Designing a minibinder against a Clostridiaceae DUF402 protein

This site mixes nonpolar side chains with charged ones across helices, strands and a loop. A binder must cover the greasy surface without stranding charges or backbone groups that water would otherwise satisfy. The target is a DUF402 domain-containing protein from Clostridiaceae, possibly a single domain of it, and the binder has 69 residues. Every structure here is a model, and every binding outcome is a prediction drawn from one, not a measurement.

Target: MKRKFADKENWIRVLKKRFKLTYIDNEDFKGYISAIYIDEVTDPLKKEVLGKQLLLADKGYLWMQQFPQGKNYALTTMVNDKKEIIQWYFDICREPRINRKGIPYFDDLYLDIVVLPRGELVILDGDELEEAFKKGDVTEVEYKLAWDETKKLVKEINEGKNNILNSSKQYLDYIEKL

Starting binder: MKKKAKLLDDVPFYDKNGKPMVLVFFFDDNGRERVVQAPADDPRLEELRKNGELPLEDLESFSFSSSSF

Predicted starting complex, target first:
């Protein structure tokens, strides 16, 4: 189980970045929002999703994260240098927390959900969760939590009812003005 | 006598290659909740939805780790 932090101090690919963090307590979202503005990279980050090569991180790109209170996921909204959303990426995780330095973090539960702008929904790494469970690296409670949250999240996204996803564009505008 | 699995829920998704898939949540013959992923066009999914159950072997043939992709 890997712990991930909002400020991404160990992101070797990114040579220069700017970091913003704020707390939101609104009807549509309660939790932390962070932004990483990518100013310089060693190499562009490319991933194949649904047979398409996506450029996910390069100079001028923005990764905004929403760390919702009371949820077992965090949302990353990946934005290119033309301010176009490339994809939404959900990490299925233990409820996000804040450390003593005020930095949001979470313990990753392997499963990830990718949503593309056209609405396609992809689930990743179910085999890694199965292997982790068999090895005892996750408990039965964590295993069930990861799948239950994934099922709930997929239903909400497909029905257009996930407030975290639906509010992401609003909070992109908000965080950019900070 | 074949062991039966009872449908609890199913949700659609795409795998990493763009293939339409369904997550199938079910109770095995011991009452434990389990999950597999199946191709969305597998004819056994229609049978499962109509009857609420399938032989456990059929659901177990849908594996996360046996995919060659």
């Amino acid at each position: 189980m890997k712990r991930k932090f909002a400020d991404k101090e160990n992101w070797i690919r990114v040579l220069k970045k700017r970091f913003k963090l704020t707390y939101i307590d609104n009807e549509d979202f309660k939790g932390y929002i962070s932004a990483i503005y990518i100013d310089e990279v060693t190499d562009p980050l490319k991933k194949e999703v649904l047979g398409k090569q996506l450029l996910l991180a390069d100079k001028g790109y923005l990764w905004m994260q929403q760390f919702p209170q009371g949820k077992n996921y965090a949302l990353t909204t990946m934005v290119n240098d033309k301010k176009e959303i490339i994809q939404w990426y959900f990490d299925i995780c233990r409820e996000p927390r804040i450390n003593r330095k005020g930095i949001p973090y979470f313990d990753d539960l392997y499963l990830d959900i990718v949503v593309l702008p056209r609405g396609e929904l992809v689930i990743l790494d179910g085999d890694e969760l199965e292997e982790a469970f068999k090895k005892g690296d996750v408990t039965e409670v964590e295993y069930k939590l990861a799948w239950d949250e994934t099922k709930k999240l997929v239903k909400e996204i497909n029905e257009g009812k996930n407030n975290i996803l639906n509010s992401s564009k609003q909070y992109l505008d908000y965080i950019e003005k900070l | 006598m074949k062991k039966k699995a009872k449908l609890l829920d199913d949700v659609p998704f795409y795998d990493k290659n763009g293939k339409p898939m369904v997550l199938v949540f079910f109770f095995d013959d011991n009452g434990r909740e389990r999950v597999v992923q199946a191709p969305a066009d597998d004819p056994r999914l229609e049978e499962l939805r109509k009857n609420g159950e399938l032989p456990l072997e059929d659901l177990e043939s849908f594996s996360f780790s046996s995919s060659s992709f």

Each variant is built on the running best and compared with it. Edits always refer to binder residues.

1. If the binder is edited by V35M, it is predicted to bind far less strongly. V35, on the third strand, packs against target W147, whereas the variant has no reliable pose. Methionine is longer and more flexible than valine, and may fit that spot poorly.

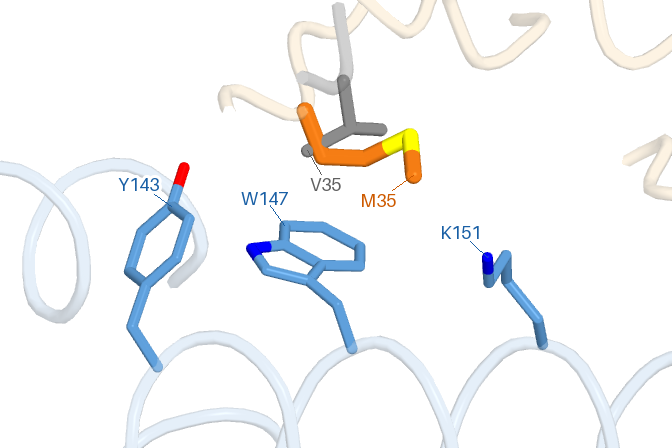
V35M near target Y143, W147 and K151, with the old side chain gray, the new one orange and target residues blue. The close-ups each come from a single predicted structure, whose polar contacts are dashed; the text follows the consensus of the predictions, so the two can differ.

2. F13W, placed in the running best, seems highly unfavorable to predicted binding. Loop residue F13 rests on target I123. With tryptophan the complex cannot be modelled confidently, so excess bulk is only a plausible explanation.

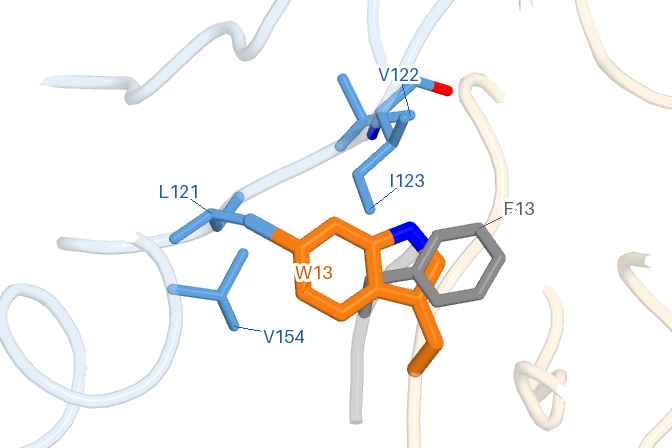
F13W beside target L121, V122, I123 and V154.

3. For Y14D, the computed verdict is strongly detrimental. Loop residue Y14 lies against target L50, E120 and L121, and its backbone hydrogen-bonds to those of L121 and I123. No trustworthy pose emerges for aspartate, which removes the ring and could put a negative charge near target E120.

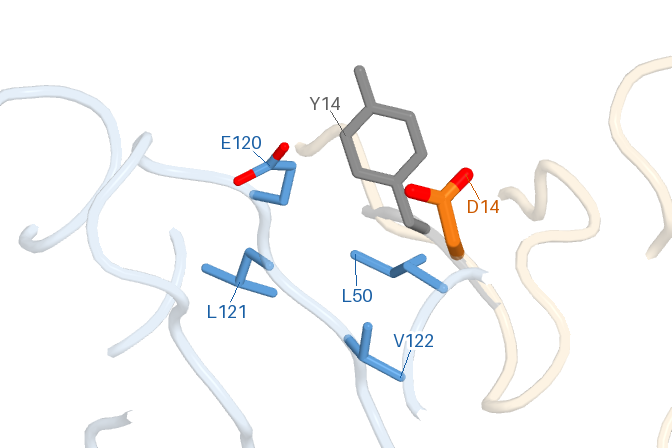
Y14D with target L50, E120, L121 and V122.

4. The variant F25L/V35A/F64H shows a large loss of predicted affinity. All three original residues pack on target W147. F25, on the second strand, also reaches target K151, and loop residue F64 reaches G126 and E130. Reduced nonpolar cover may explain the lack of a convincing pose, but no single edit can be blamed.

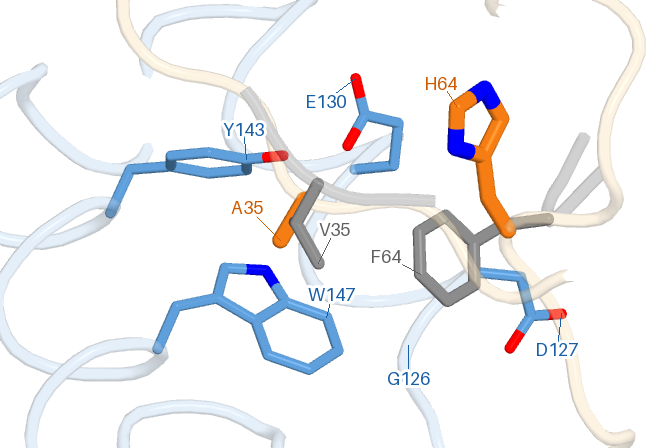
V35A and F64H near target G126, D127, E130, Y143 and W147.

5. As a result of E33G, predicted affinity falls sharply. E33, on the third strand, forms a salt bridge with target K144, despite lying near the like-charged D148. Glycine gives up that bridge and may loosen the strand. The pose shifts, and new contacts from binder P12 and R32 come with the loss of binder D9's bridges to target K151 and K155.

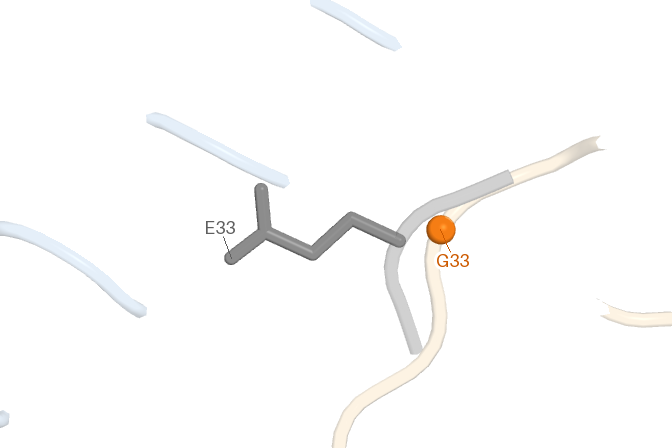
E33G, with the old binder laid onto the new pose and no target residue close enough to draw.

6. With D9K/F25L/F64W, predicted binding holds about steady. Loop residue 9 loses its salt bridges, and L25 only grazes target K151. W64 keeps target G126 and W147 and adds I123 and D127, while in the shifted pose binder R32 packs on target F133 and E140. Gains may offset losses, and the starting design remains the running best.

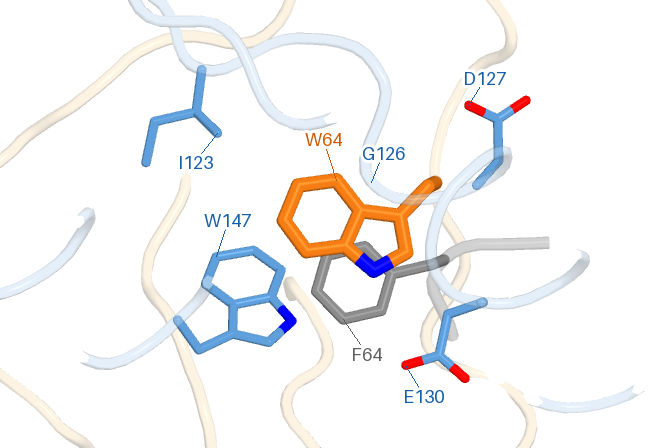
F64W among target I123, G126, D127, E130 and W147.

7. Edited by N17A, the binder is expected to bind more strongly. Loop residue N17 has no stable contact with the target, and alanine just brushes target L50 and G51. So little contact hardly explains the gain, which may come from the loop's own conformation. N17A is carried forward.

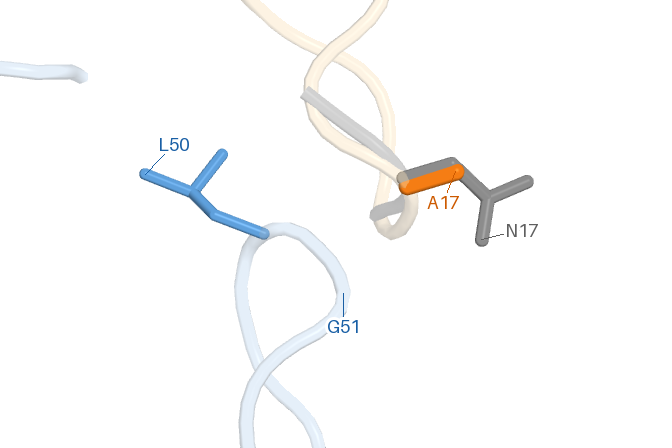
N17A next to target L50 and G51.

8. V35M, now placed in the new running best, appears very unfavorable to predicted binding. This time methionine does pack on target W147, as valine does. The contacts alone do not explain the loss, but evidently reaching the tryptophan is not enough.

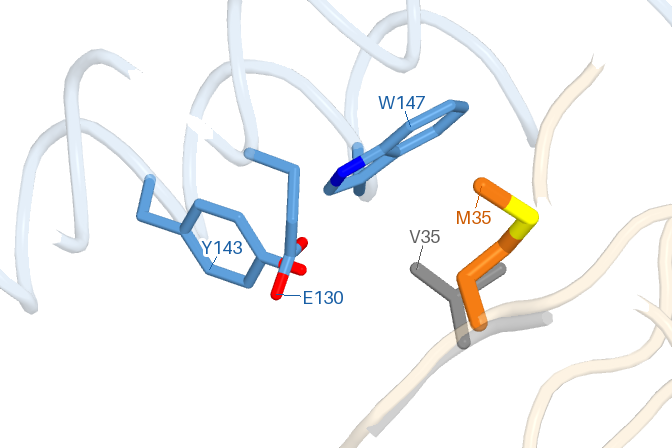
V35M with target E130, Y143 and W147.

9. The computed verdict on Y14F/D15F/L23K is heavily detrimental, with no dependable pose. The edits remove the Y14 hydroxyl, enlarge a loop residue that skims target L50 and V122, and put a charge on the second strand where L23 meets target I123 and W147. Burying lysine could be costly, though its effect is not isolated.

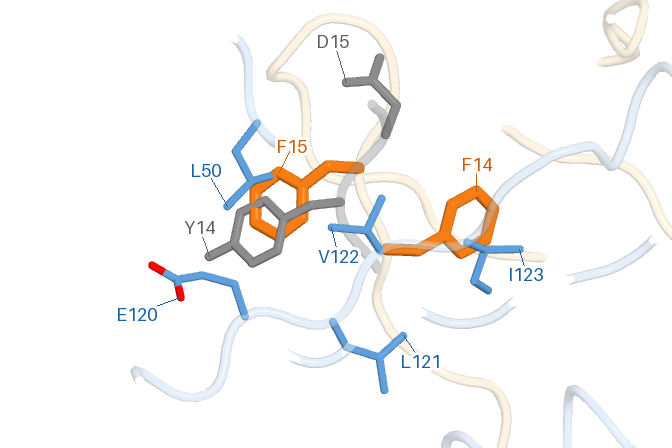
Y14F and D15F, laid onto the earlier design's pose, near target L50, E120, L121, V122 and I123.

10. L8A/D9Q/F64I brings a large drop in predicted affinity. Loop residue L8 lightly touches target K151, D9 pairs with K151 and K155, and F64 covers G126, D127, E130 and W147. The variant gives up a charge and an aromatic ring together, and its uncertain pose cannot show which edit matters.

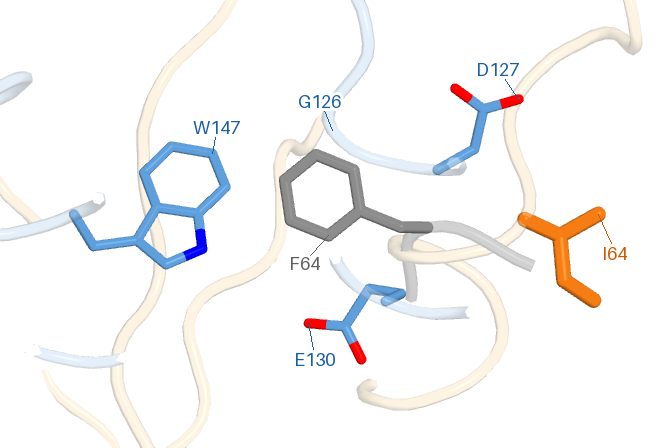
F64I beside target G126, D127, E130 and W147.

11. As a result of K16Y, modelled affinity decreases greatly. Loop residue K16 makes a backbone hydrogen bond with target L50 and packs on L124. Tyrosine lies against target V49 and V122 instead. The ring probably repositions the loop, trading a backbone anchor for less useful packing.

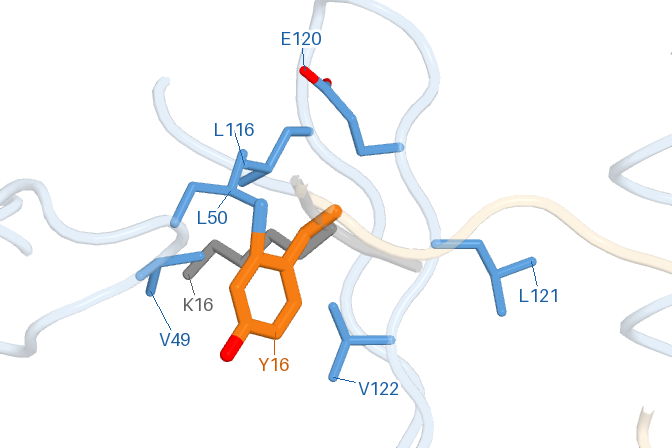
K16Y, with the old binder laid onto the new pose, near target V49, L50, L116, E120, L121 and V122.

12. With V35A alone, predicted binding weakens greatly. Alanine still touches target W147, and binder R34 gains a salt bridge with target E130, but binder Y14 loses its backbone bond to target I123. Since both longer and shorter side chains fare badly, valine's size and branching, which suit a strand, probably matter.

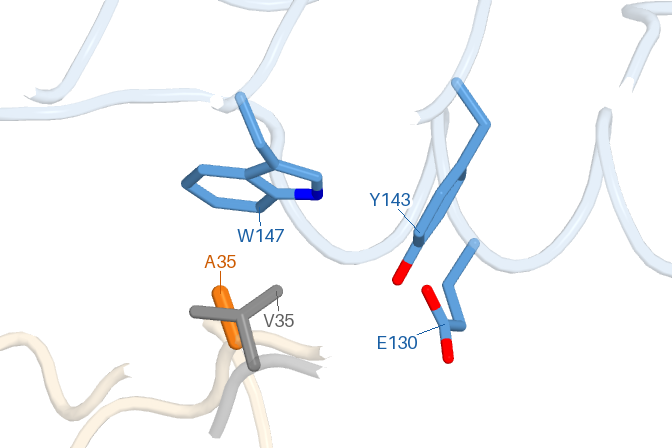
V35A near target E130, Y143 and W147.

13. If edited by D9A, the binder is predicted to bind less strongly. Alanine scarcely reaches target K151 and cannot pair with it or K155. Binder E33 picks up a bridge to K151, while binder V11 loses contact with K155. The aspartate's charge seems useful in this pose, although variant 6 shows that other arrangements can manage without it.

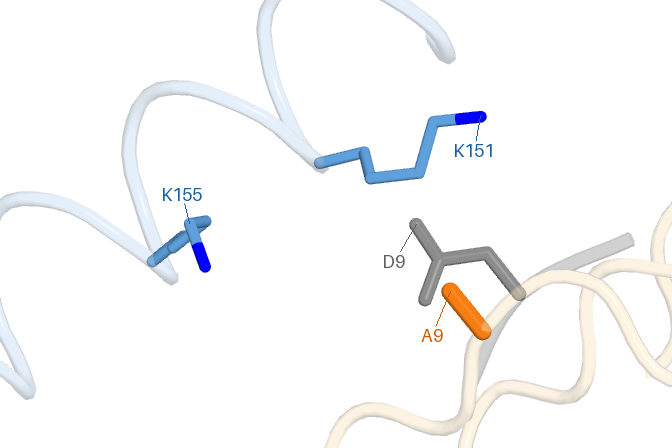
D9A with target K151 and K155.

14. E33S, placed in the running best, appears unfavorable to predicted binding. Serine only just reaches target K144, so the salt bridge is gone. Together with E33G, this suggests that pairing with K144 is worth more than relief from repulsion by target D148.

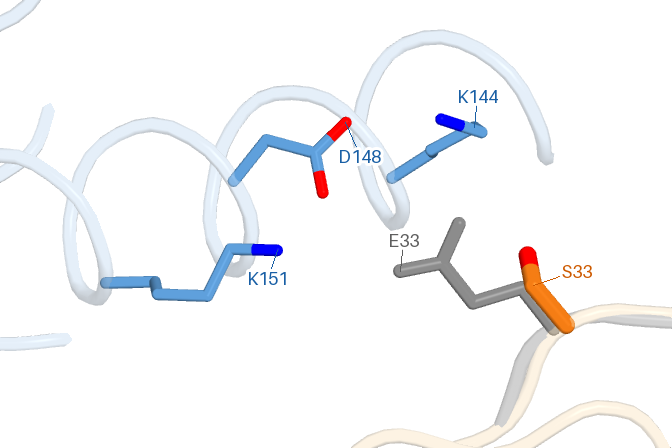
E33S near target K144, D148 and K151.

15. For Y14T, the modelled verdict is severely detrimental. Threonine makes only glancing contact with target L50, L121 and V122, and the backbone bonds at position 14 disappear, although binder V35 gains one to target Y143. The large ring may be what seats this loop against the target's strand, which would also fit Y14D.

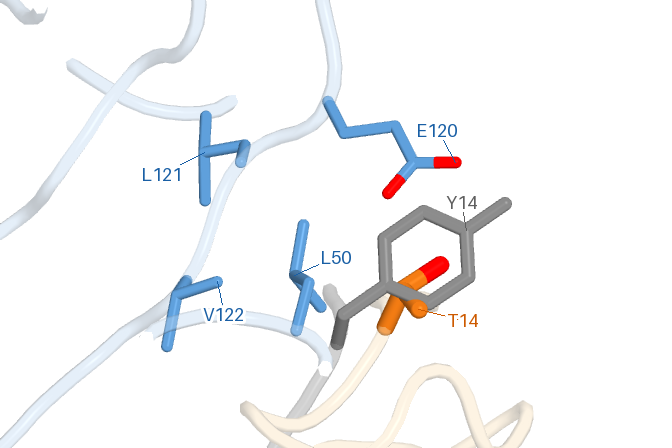
Y14T beside target L50, E120, L121 and V122.

16. The variant V11G gains predicted affinity. Loop residue V11 packs on target V154 and K155; with glycine the pose shifts, and the backbones of binder G11 and P12 hydrogen-bond to target N158. Binder D10 now packs on target K151 and F13 on target L121, while D9 loses its salt bridges. Glycine's flexibility probably permits the rearrangement, and V11G is carried forward.

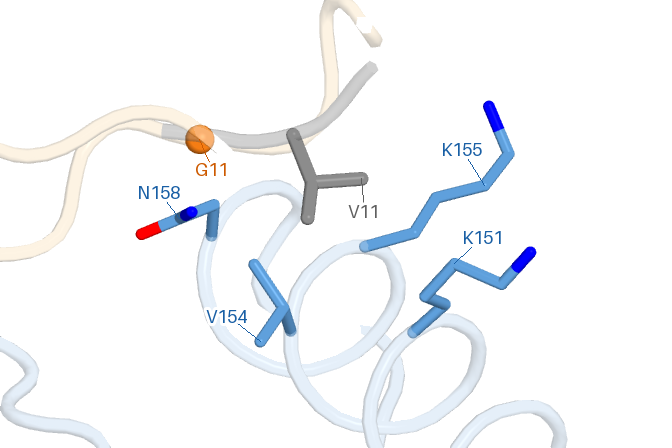
V11G with target K151, V154, K155 and N158.

17. As a result of L8I/D10V/Q37L, predicted affinity increases. In the loop, I8 packs on target K151, which leucine only brushed. V10 keeps that lysine, adds target V154 and makes a backbone bond to N158, while G11 loses its own. On the third strand, L37 retains glutamine's contact with target I123 and adds W147. Binder Y14 also regains its backbone bond to I123. Better nonpolar cover is a likely reason, but the credit belongs to the group, and all three edits are kept.

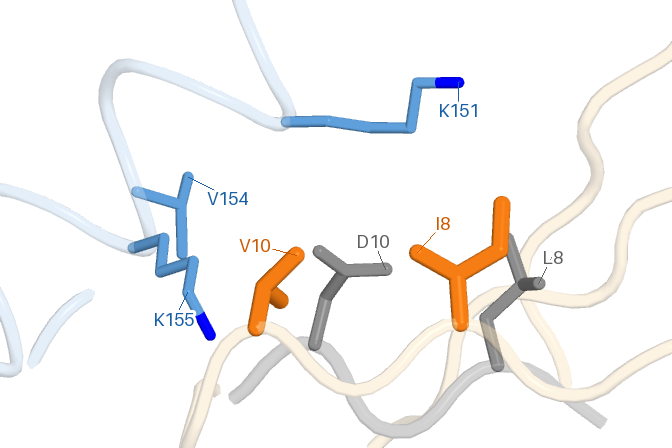
D10V and L8I near target K151, V154 and K155.

The overall best design carries L8I/D10V/V11G/N17A/Q37L. It has a confidently modelled interface and is predicted to bind far better than the start.

Final binder: MKKKAKLIDVGPFYDKAGKPMVLVFFFDDNGRERVVLAPADDPRLEELRKNGELPLEDLESFSFSSSSF

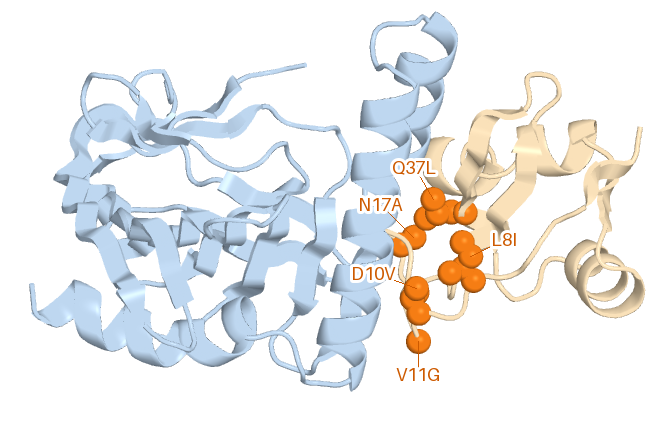
The final complex, with the target pale blue, the binder pale orange and side chains that differ from the start as orange spheres.

The predictions favor nonpolar cover over target W147 and I123, with valine at binder position 35 and leucines at 23 and 37, though the leucines are never tested singly. Along the target's strand and neighboring loop, they favor binder F13, Y14 and K16, the last two anchored by backbone hydrogen bonds, with alanine at 17. Against target K151, V154 and N158, they favor branched nonpolar residues at binder positions 8 and 10, together with glycine at 11. Binder E33 is best left acidic to meet target K144, and an aromatic residue at binder position 64 appears in every variant that holds or gains.

The predictions disfavor lengthening or shortening V35, enlarging F13, replacing the Y14 ring with a small polar group, and putting tyrosine at 16. Salt bridges need judging within their pose: removing D9's charge with alanine costs predicted affinity, yet the best design does without its bridges.